The target is an ArnR1-like winged helix-turn-helix domain-containing protein from Eubacteriales.

Target sequence: MSPKQEDIFLHLYAKFKPIDKFFAVKILEDLIIKGELYIEEIYLIFSNRKKAKIRKIIDELYKNHLIQETDKNNKKIYKITNSGEQLIMESYKNHPFF

Starting binder sequence: IKGITPGGRERLRRAVRRAFRRRARDNGRRAGIDPAITEEFIAEYDATFDRVFDRTVDDPLVDVQDVYDMFAYWADRLAALAEEEHERRNQ

Here is the predicted structure of the unmutated complex.
């Protein structure tokens, strides 16, 4: 992991509450497994609960270049970036709760 | 969690801690991990459990299912780390 990407991980993880880290990781994992997800499919990971909180987490992931956003069929669709994949792999190396 | 009472919070804390430990131990057993290694990792999680639990439950947008889901995920991550350590010690 490059020094620049390590700085992003430390900064982002310091901002997130434990539950927000969990939500972020679940979103990134599903993007890896399924390749691409529409926003509605991301909401379904959490059974359409907490859409406002999930929206904020998606915005933070996008601002930090961990996911990319495009428009398809007049809906937002998301894909994980290389940086997002590296964040997930780094999260798997850490002890729980950091 | 909106509306949680102090008694409810303490009942939830005990239940979630029990569920976390049970899941971590079950995962370790199914993977053939030395139980001593599993217990070492559980002890490490227990050192921070209350802080993480309280920060999670204090959030009004969190519900009970979110708490169980998060700690189930961390129990699964614990088992993966314990398995790596087990293999390292037995090389």
């Amino acid at each position: 992991m490059s020094p620049k990407q390590e700085d992003i991980f430390l900064h982002l993880y310091a901002k997130f509450k434990p539950i927000d880290k969990f939500f972020a990781v679940k979103i990134l994992e599903d993007l890896i497994i399924k390749g691409e997800l529409y926003i509605e499919e991301i909401y379904l990971i959490f059974s359409n609960r907490k859409k406002a909180k999930i929206r904020k987490i998606i915005d933070e992931l996008y601002k930090n270049h961990l996911i990319q956003e495009t428009d398809k069929n007049n809906k937002k669709i998301y894909k994980i970036t290389n940086s997002g994949e590296q964040l997930i792999m780094e999260s798997y190396k850490n002890h729980p709760f950091f | 969690i909106k509306g949680i009472t102090p008694g409810g919070r303490e009942r939830l804390r005990r239940a979630v801690r029990r569920a976390f430990r049970r899941r971590a131990r079950d995962n370790g057993r199914r993977a053939g991990i030395d139980p001593a290694i599993t217990e070492e990792f559980i002890a490490e999680y227990d050192a921070t459990f209350d802080r993480v639990f309280d920060r999670t439950v204090d959030d009004p947008l969190v519900d009970v299912q979110d708490v169980y889901d998060m700690f189930a995920y961390w129990a699964d991550r614990l088992a993966a780390l314990a398995e790596e350590e087990h293999e390292r010690r037995n090389q």

All structures and binding outcomes here are computer predictions, not measurements.

The first variant changes the starting binder by Glu44Arg, Phe71Leu and Tyr73Leu. Glu44, in helix 2, rests against the target's His95. In helix 3, Phe71 touches target Phe97, while Tyr73 lies against target Phe22, Val25 and Glu29 and hydrogen-bonds to that glutamate. Together, the mutations make predicted binding far weaker. The binder can no longer be placed reliably on the target, and this variant alone cannot show which mutation is responsible. The starting design remains the current lead.

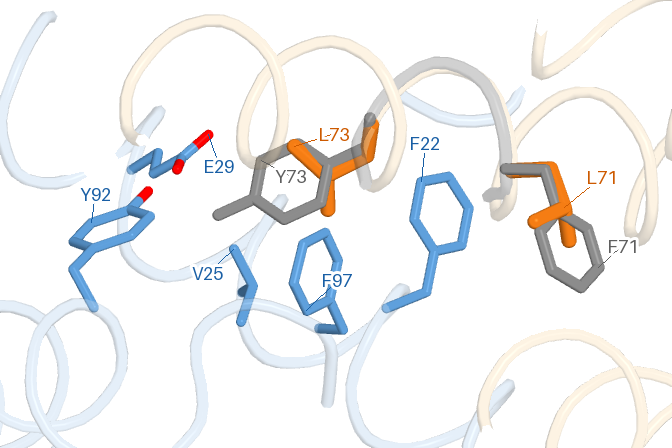
Tyr73Leu and Phe71Leu, with old side chains in gray, new ones in orange, and target Phe22, Val25, Glu29, Tyr92 and Phe97 in blue. Only one of the repeated predictions is pictured each time, with dashes for its possible hydrogen bonds; a bond that most other predictions lack is treated as absent in the text.

Tyr73Ile alone replaces the ring that meets target Phe22, Val25 and Glu29. The Tyr73Ile variant is predicted to bind the target far worse and is dropped. Its binding geometry is uncertain, but a short, branched isoleucine probably cannot supply tyrosine's broad packing surface, and it has no hydroxyl to offer the glutamate.

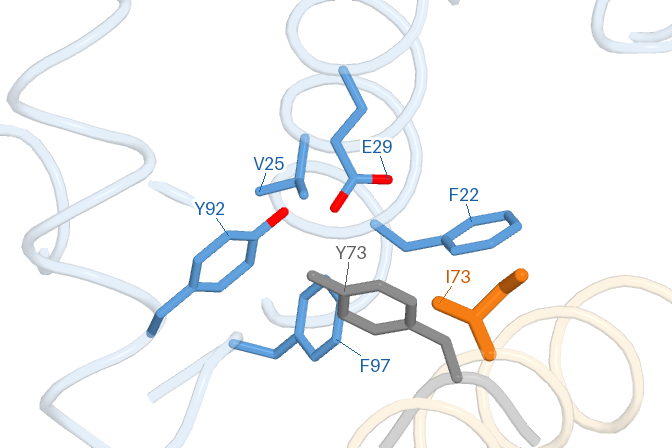
Tyr73Ile, with target Phe22, Val25, Glu29, Tyr92 and Phe97.

Next come Val62Glu, Gln65Lys and Arg77Gln. Val62, in the binder's loop before helix 3, touches target Ile19. Within that helix, Gln65 grazes target Arg49, and Arg77 leans on target Tyr92 and hydrogen-bonds to its backbone. So, this variant versus the current lead: the variant is predicted to bind far more weakly and is set aside. No dependable arrangement of the complex emerges. A charge beside hydrophobic Ile19, a lysine near positive Arg49 and the loss of the arginine's reach could each contribute.

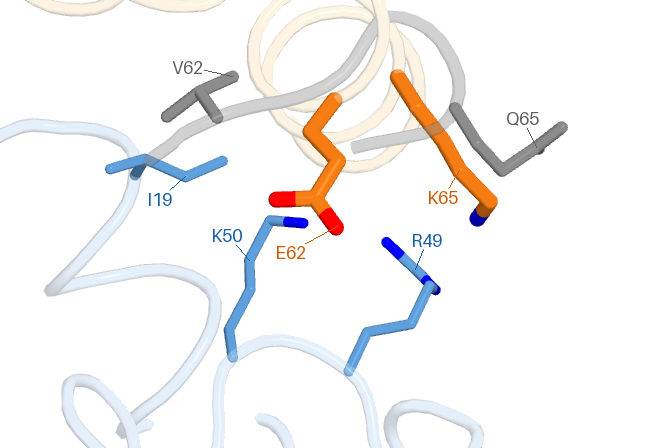
Val62Glu and Gln65Lys, overlaid on the earlier design's pose, with target Ile19, Arg49 and Lys50.

Let's talk about Leu61Glu, Met70Leu and Trp74Asn. The binder's loop residue Leu61 has a backbone hydrogen bond to target Lys50 and touches Lys53. In helix 3, Met70 covers target Pro18, Ile19 and Phe22, and Trp74 meets target Pro96 and Phe97. The combination leaves predicted binding about the same and is not kept.

Glu61 retains the leucine's contacts and adds a salt bridge to Lys53, Leu70 keeps methionine's partners, and Asn74 touches only Phe97. Binder Leu78 and Leu81 join the packing around target Pro96 and Phe97, while helix 2 loses contacts there. These gains and losses may cancel.

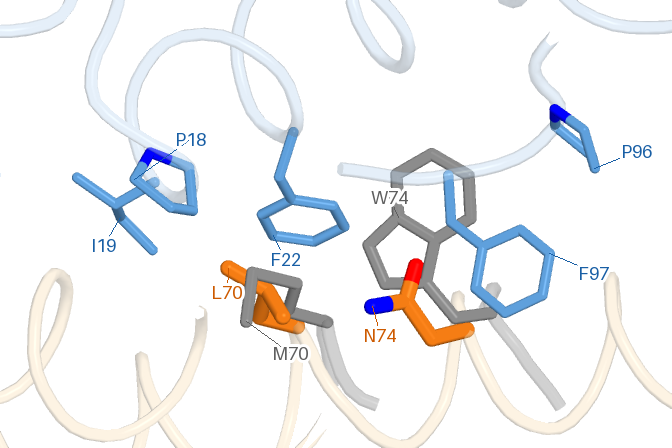
Met70Leu and Trp74Asn, with target Pro18, Ile19, Phe22, Pro96 and Phe97.

Another variant combines Tyr45Asn, Tyr73Met and Trp74Leu. Tyr45, in helix 2, shares target Pro96 and Phe97 with Trp74, while Tyr73 sits against target Phe22, Val25 and Glu29. With these mutations on the binder, predicted binding is down versus the current lead, which stays. Asn45 keeps only Phe97, and Leu74 touches target Phe97 and Phe98. Met73 reaches target Phe22, Val25, Lys26 and Phe98 but loses Glu29. Given the Tyr73Ile result, removing Tyr73 is a plausible cause, though it is not isolated here.

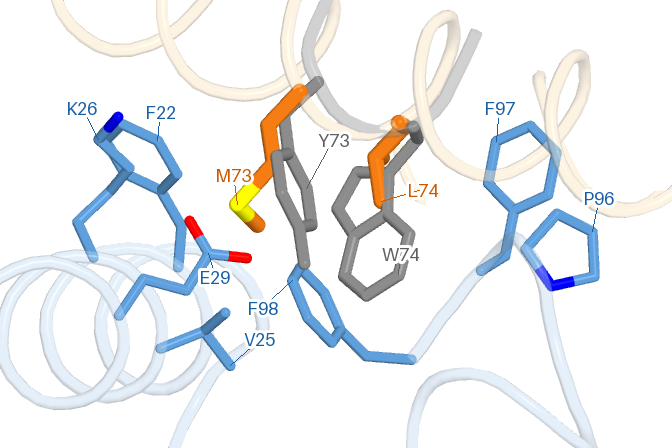
Tyr73Met and Trp74Leu, with target Phe22, Val25, Lys26, Glu29, Pro96, Phe97 and Phe98.

Glu44Arg now appears alone, reversing the charge of the binder residue beside target His95. It makes essentially no difference to predicted binding and is not carried forward. Arg44 has no lasting contact with the target, so the His95 contact seems dispensable. This points to the helix 3 mutations as the likelier trouble in the first variant.

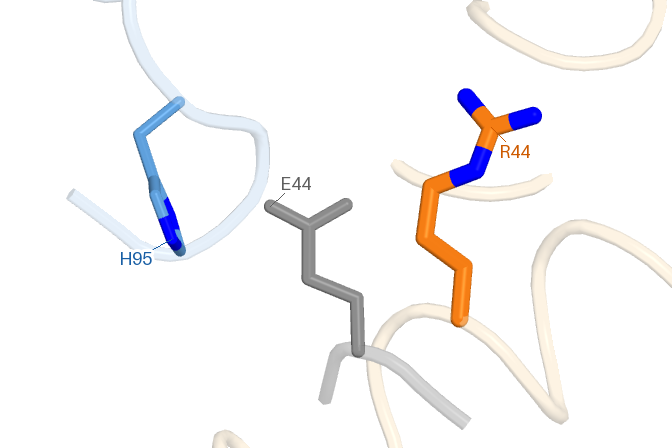
Glu44Arg, with target His95.

Tyr45His, Leu61Asp and Trp74Leu replace the binder's aromatic residues on target Pro96 and Phe97, along with the loop leucine beside target Lys50 and Lys53. This variant is predicted to bind the target better and becomes the current lead, with all three mutations carried forward.

His45 touches Phe97, and Leu74 keeps Phe97 while trading Pro96 for target Phe98. Asp61 retains the backbone hydrogen bond to Lys50. Elsewhere, binder Thr48 gains Phe97 and binder Leu81 gains Pro96, although some contacts disappear, including binder Asp59's salt bridge to Lys53. Smaller side chains may accommodate the target's phenylalanines better, and aspartate may suit the nearby lysines, but this variant cannot divide the credit.

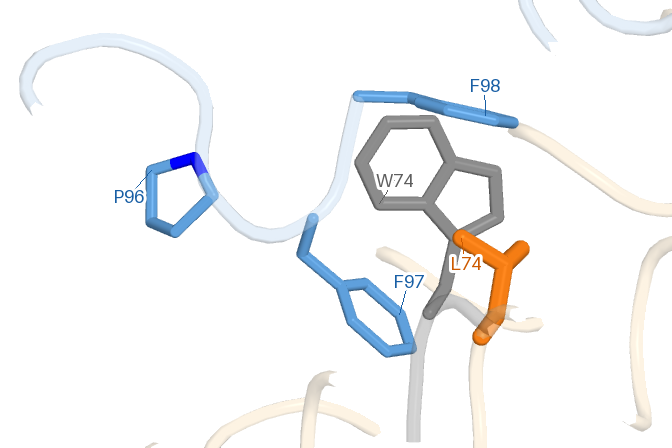
Trp74Leu, with target Pro96, Phe97 and Phe98.

Ala80Met lengthens a residue in the binder's helix 3 that has no persistent target contact. So, the Ala80Met variant versus the current lead: they are predicted to bind about the same, and alanine stays. Methionine finds no stable partner either, which probably explains why the extra hydrophobic surface adds nothing.

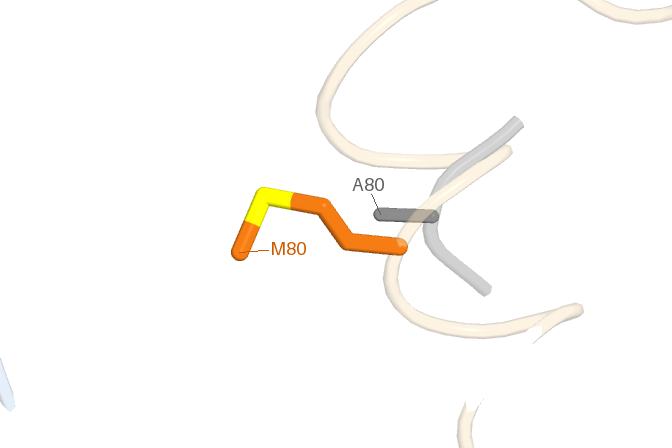
Ala80Met, with no target residue near enough to be drawn.

Let's talk about Asp63Phe, Gln65Tyr and Leu81Met. Asp63, in the binder's loop, forms salt bridges with target Arg49 and Lys50. In helix 3, Gln65 rests on Arg49, and Leu81 on target Pro96. The combination hurts predicted binding and is discarded. Tyr65 and Met81 keep the same partners, but Phe63 only brushes Lys50, and binder Asp66 also loses its salt bridge to Arg49. Lost charge pairing is the likeliest explanation.

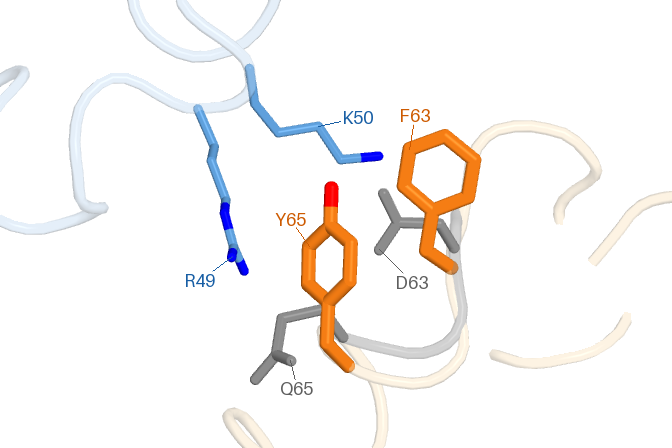
Asp63Phe and Gln65Tyr, with target Arg49 and Lys50.

Arg77Ile changes a helix 3 residue that lies against target Tyr92 and Pro96 in the current lead. Arg77Ile on the binder: predicted binding is down, so arginine stays. Isoleucine touches the same residues, but binder Tyr73 loses target Lys26 and Glu29, including its hydrogen bond. Arginine may help seat the helix so that the tyrosine, one turn away, can engage. Notice that a mutation can preserve its own contacts while disturbing a neighbour's.

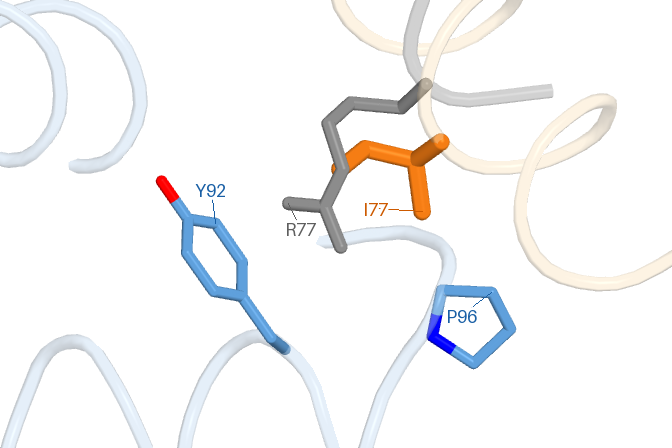
Arg77Ile, with target Tyr92 and Pro96.

Arg55Lys, Asp63Ser and Gln65Met come together. Arg55, in binder helix 2, touches target Pro18 and sits near the similarly charged Lys21. Asp63 pairs with target Arg49 and Lys50, and Gln65 contacts Arg49. These mutations make predicted binding weaker and are not kept. Lys55 still touches Pro18 and Met65 still touches Arg49, but Ser63 only skims its former salt-bridge partners. Suspicion again falls on the missing negative charge, though position 63 has not changed alone.

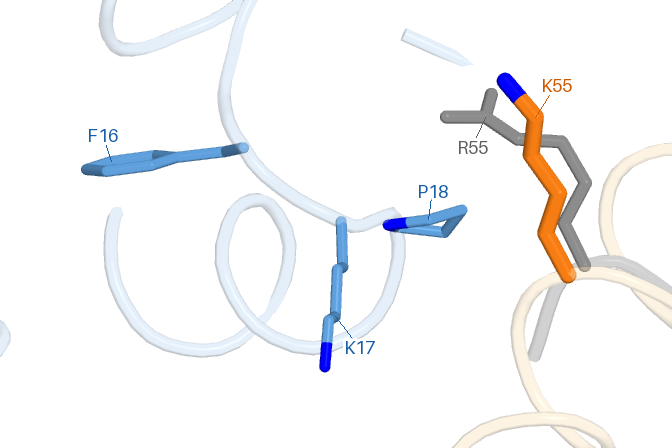
Arg55Lys, with target Phe16, Lys17 and Pro18.

Asp61Leu restores the binder's original loop residue, where aspartate has a backbone hydrogen bond to target Lys50. The Asp61Leu variant is predicted to bind the target worse, so Asp61 stays. The hydrogen bond survives, while binder Arg77 loses target Pro96. This reversal isolates a benefit from Asp61 in the current lead. The local contacts do not explain it, but longer-range attraction to the target's positive patch could.

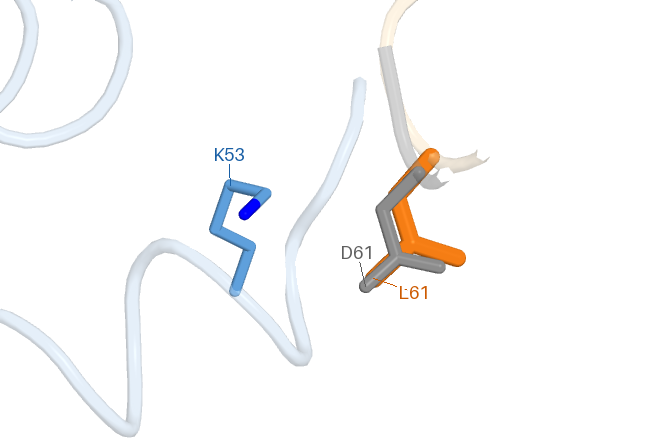
Asp61Leu, with target Lys53.

Gln65Glu, Met70Leu and Arg77Leu all fall in binder helix 3. Gln65 touches target Arg49, Met70 nestles among target Pro18, Ile19, Phe22 and Phe98, and Arg77 meets target Tyr92 and Pro96. So, this variant versus the current lead: the variant is expected to bind far more weakly and is dropped.

Glu65 hardly reaches Arg49 despite their opposite charges. Leu70 keeps only Ile19 and Phe22, and Leu77 makes just glancing contacts. Binder Phe20, His45 and Thr48 all lose target Phe97, suggesting that the hydrophobic packing has shifted. Met70Leu was tolerated in an earlier combination, so it cannot simply take the blame.

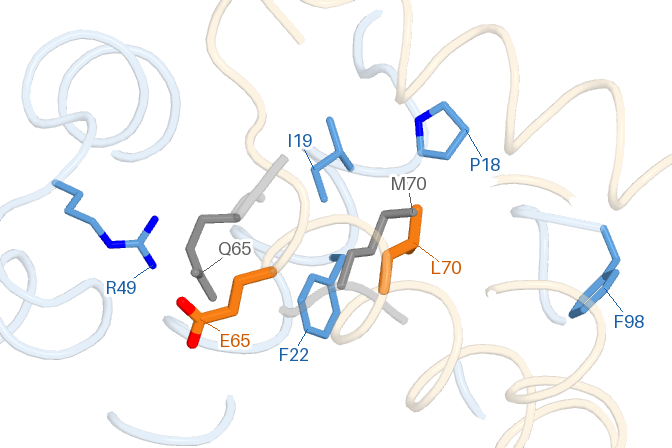
Met70Leu and Gln65Glu, with target Pro18, Ile19, Phe22, Arg49 and Phe98.

Let's talk about Thr48Arg, at a position in binder helix 2 that touches target Phe97. It helps predicted binding, and the variant becomes the current lead. Arg48 also lies against Phe97, and no new partner appears to explain the gain. Its long chain and flat, positive tip may suit an aromatic ring better than threonine does, but that is an inference.

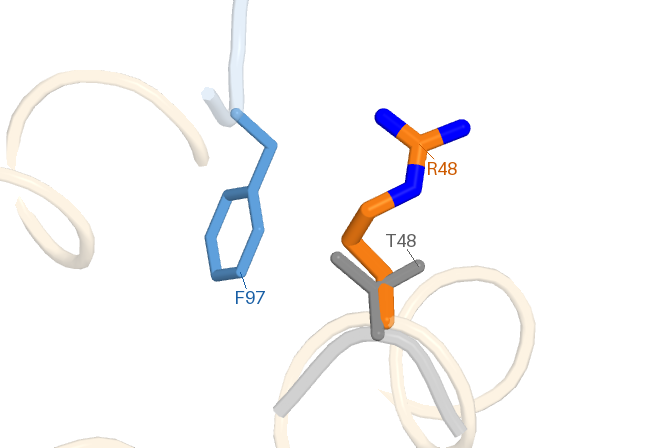
Thr48Arg, with target Phe97.

Leu74Thr puts a smaller, more polar residue where helix 3 meets target Phe97 and Phe98. Leu74Thr on the binder: predicted binding is down versus the current lead, and leucine stays. Thr74 reaches only Phe97, and binder Phe20 and Leu78 lose their hold on that ring. Leucine probably fills this hydrophobic space better, as it is the only residue tried here that also reaches Phe98.

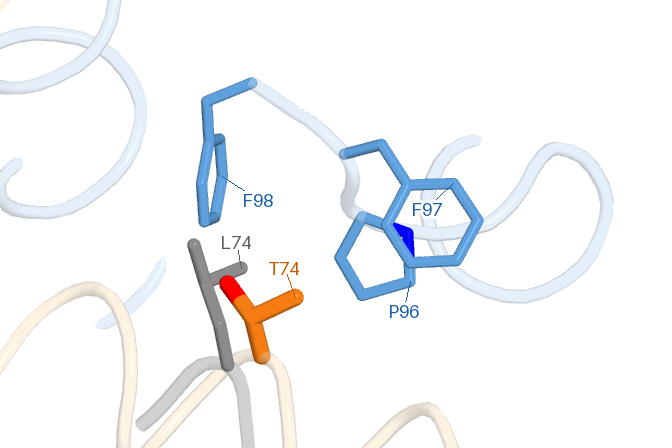
Leu74Thr, with target Pro96, Phe97 and Phe98.

Asp69Tyr replaces an aspartate in binder helix 3 that touches target Phe22 and forms a salt bridge with target Arg49. It makes predicted binding far weaker and is rejected. Tyr69 keeps Phe22, adds target Phe46 and hydrogen-bonds to the backbone of target Ile45. However, the salt bridge is gone, and binder Asp66, Met70 and Tyr73 lose target Ile19, Phe98 and Lys26, respectively. The new contacts apparently cannot repay the lost charge and disturbed packing.

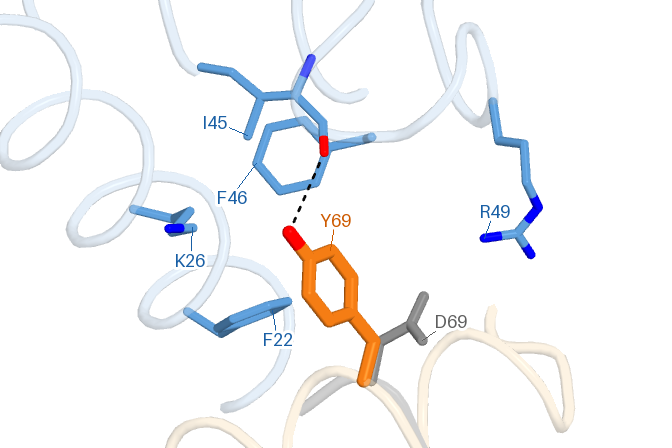
Asp69Tyr, with target Phe22, Lys26, Ile45, Phe46 and Arg49.

Asp59Glu, Asp61Met and Gln65Arg alter the binder's loop and the start of helix 3. Asp59 forms a salt bridge with target Lys17, Asp61 has its backbone hydrogen bond to target Lys50, and Gln65 rests on target Arg49. This variant is predicted to bind the target worse and is not kept. Glu59 preserves the salt bridge, but Met61 scarcely meets Lys50, and Arg65 puts a positive charge beside Arg49. Removing an acid and adding a base probably makes the binder a poorer match for this positive surface.

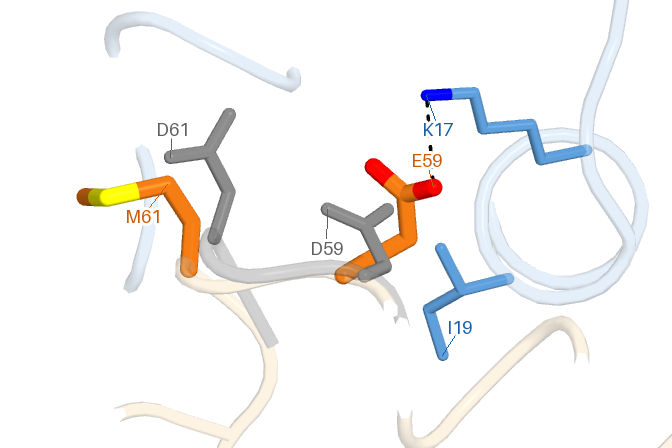
Asp59Glu and Asp61Met, with target Lys17 and Ile19.

The best design overall carries Tyr45His, Thr48Arg, Leu61Asp and Trp74Leu, and it is predicted to bind far better than the starting design, with a confidently modelled interface.

Final binder sequence: IKGITPGGRERLRRAVRRAFRRRARDNGRRAGIDPAITEEFIAEHDARFDRVFDRTVDDPDVDVQDVYDMFAYLADRLAALAEEEHERRNQ

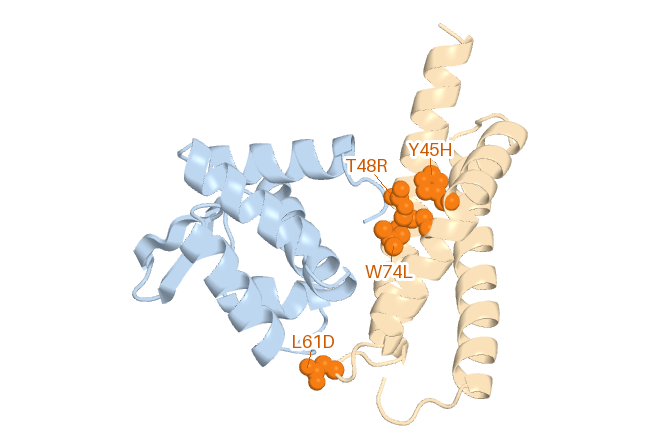
The whole final complex, with the target in pale blue, the binder in pale orange and the side chains that differ from the start as orange spheres.

The predictions favor a binder that pairs close hydrophobic packing with a well-placed acidic patch. On binder helix 3, Met70 covers target Pro18, Ile19, Phe22 and Phe98, while Tyr73 supplies a ring for target Phe22 and Val25 and a hydrogen bond to Glu29. Leucine at position 74 spans target Phe97 and Phe98, and arginine is preferred at 77, beside target Tyr92 and Pro96. Binder Phe20, His45, Arg48 and Leu78 also gather around Phe97, with arginine favored over threonine at 48.

Facing target Arg49 and Lys50, the predictions favor aspartates at binder positions 61, 63 and 69. The evidence is direct for 61 and 69 and comes only from combined mutations for 63. Binder Asp66 pairs with the same patch and Asp59 with target Lys17, though neither is tested alone.

The changes to avoid, by these predictions, are replacing Tyr73 or Arg77, shrinking Leu74 to threonine, trading the patch's acids for uncharged side chains, and probably adding positive charge near target Arg49. The mutations tried at binder positions 44 and 80 offer no predicted gain.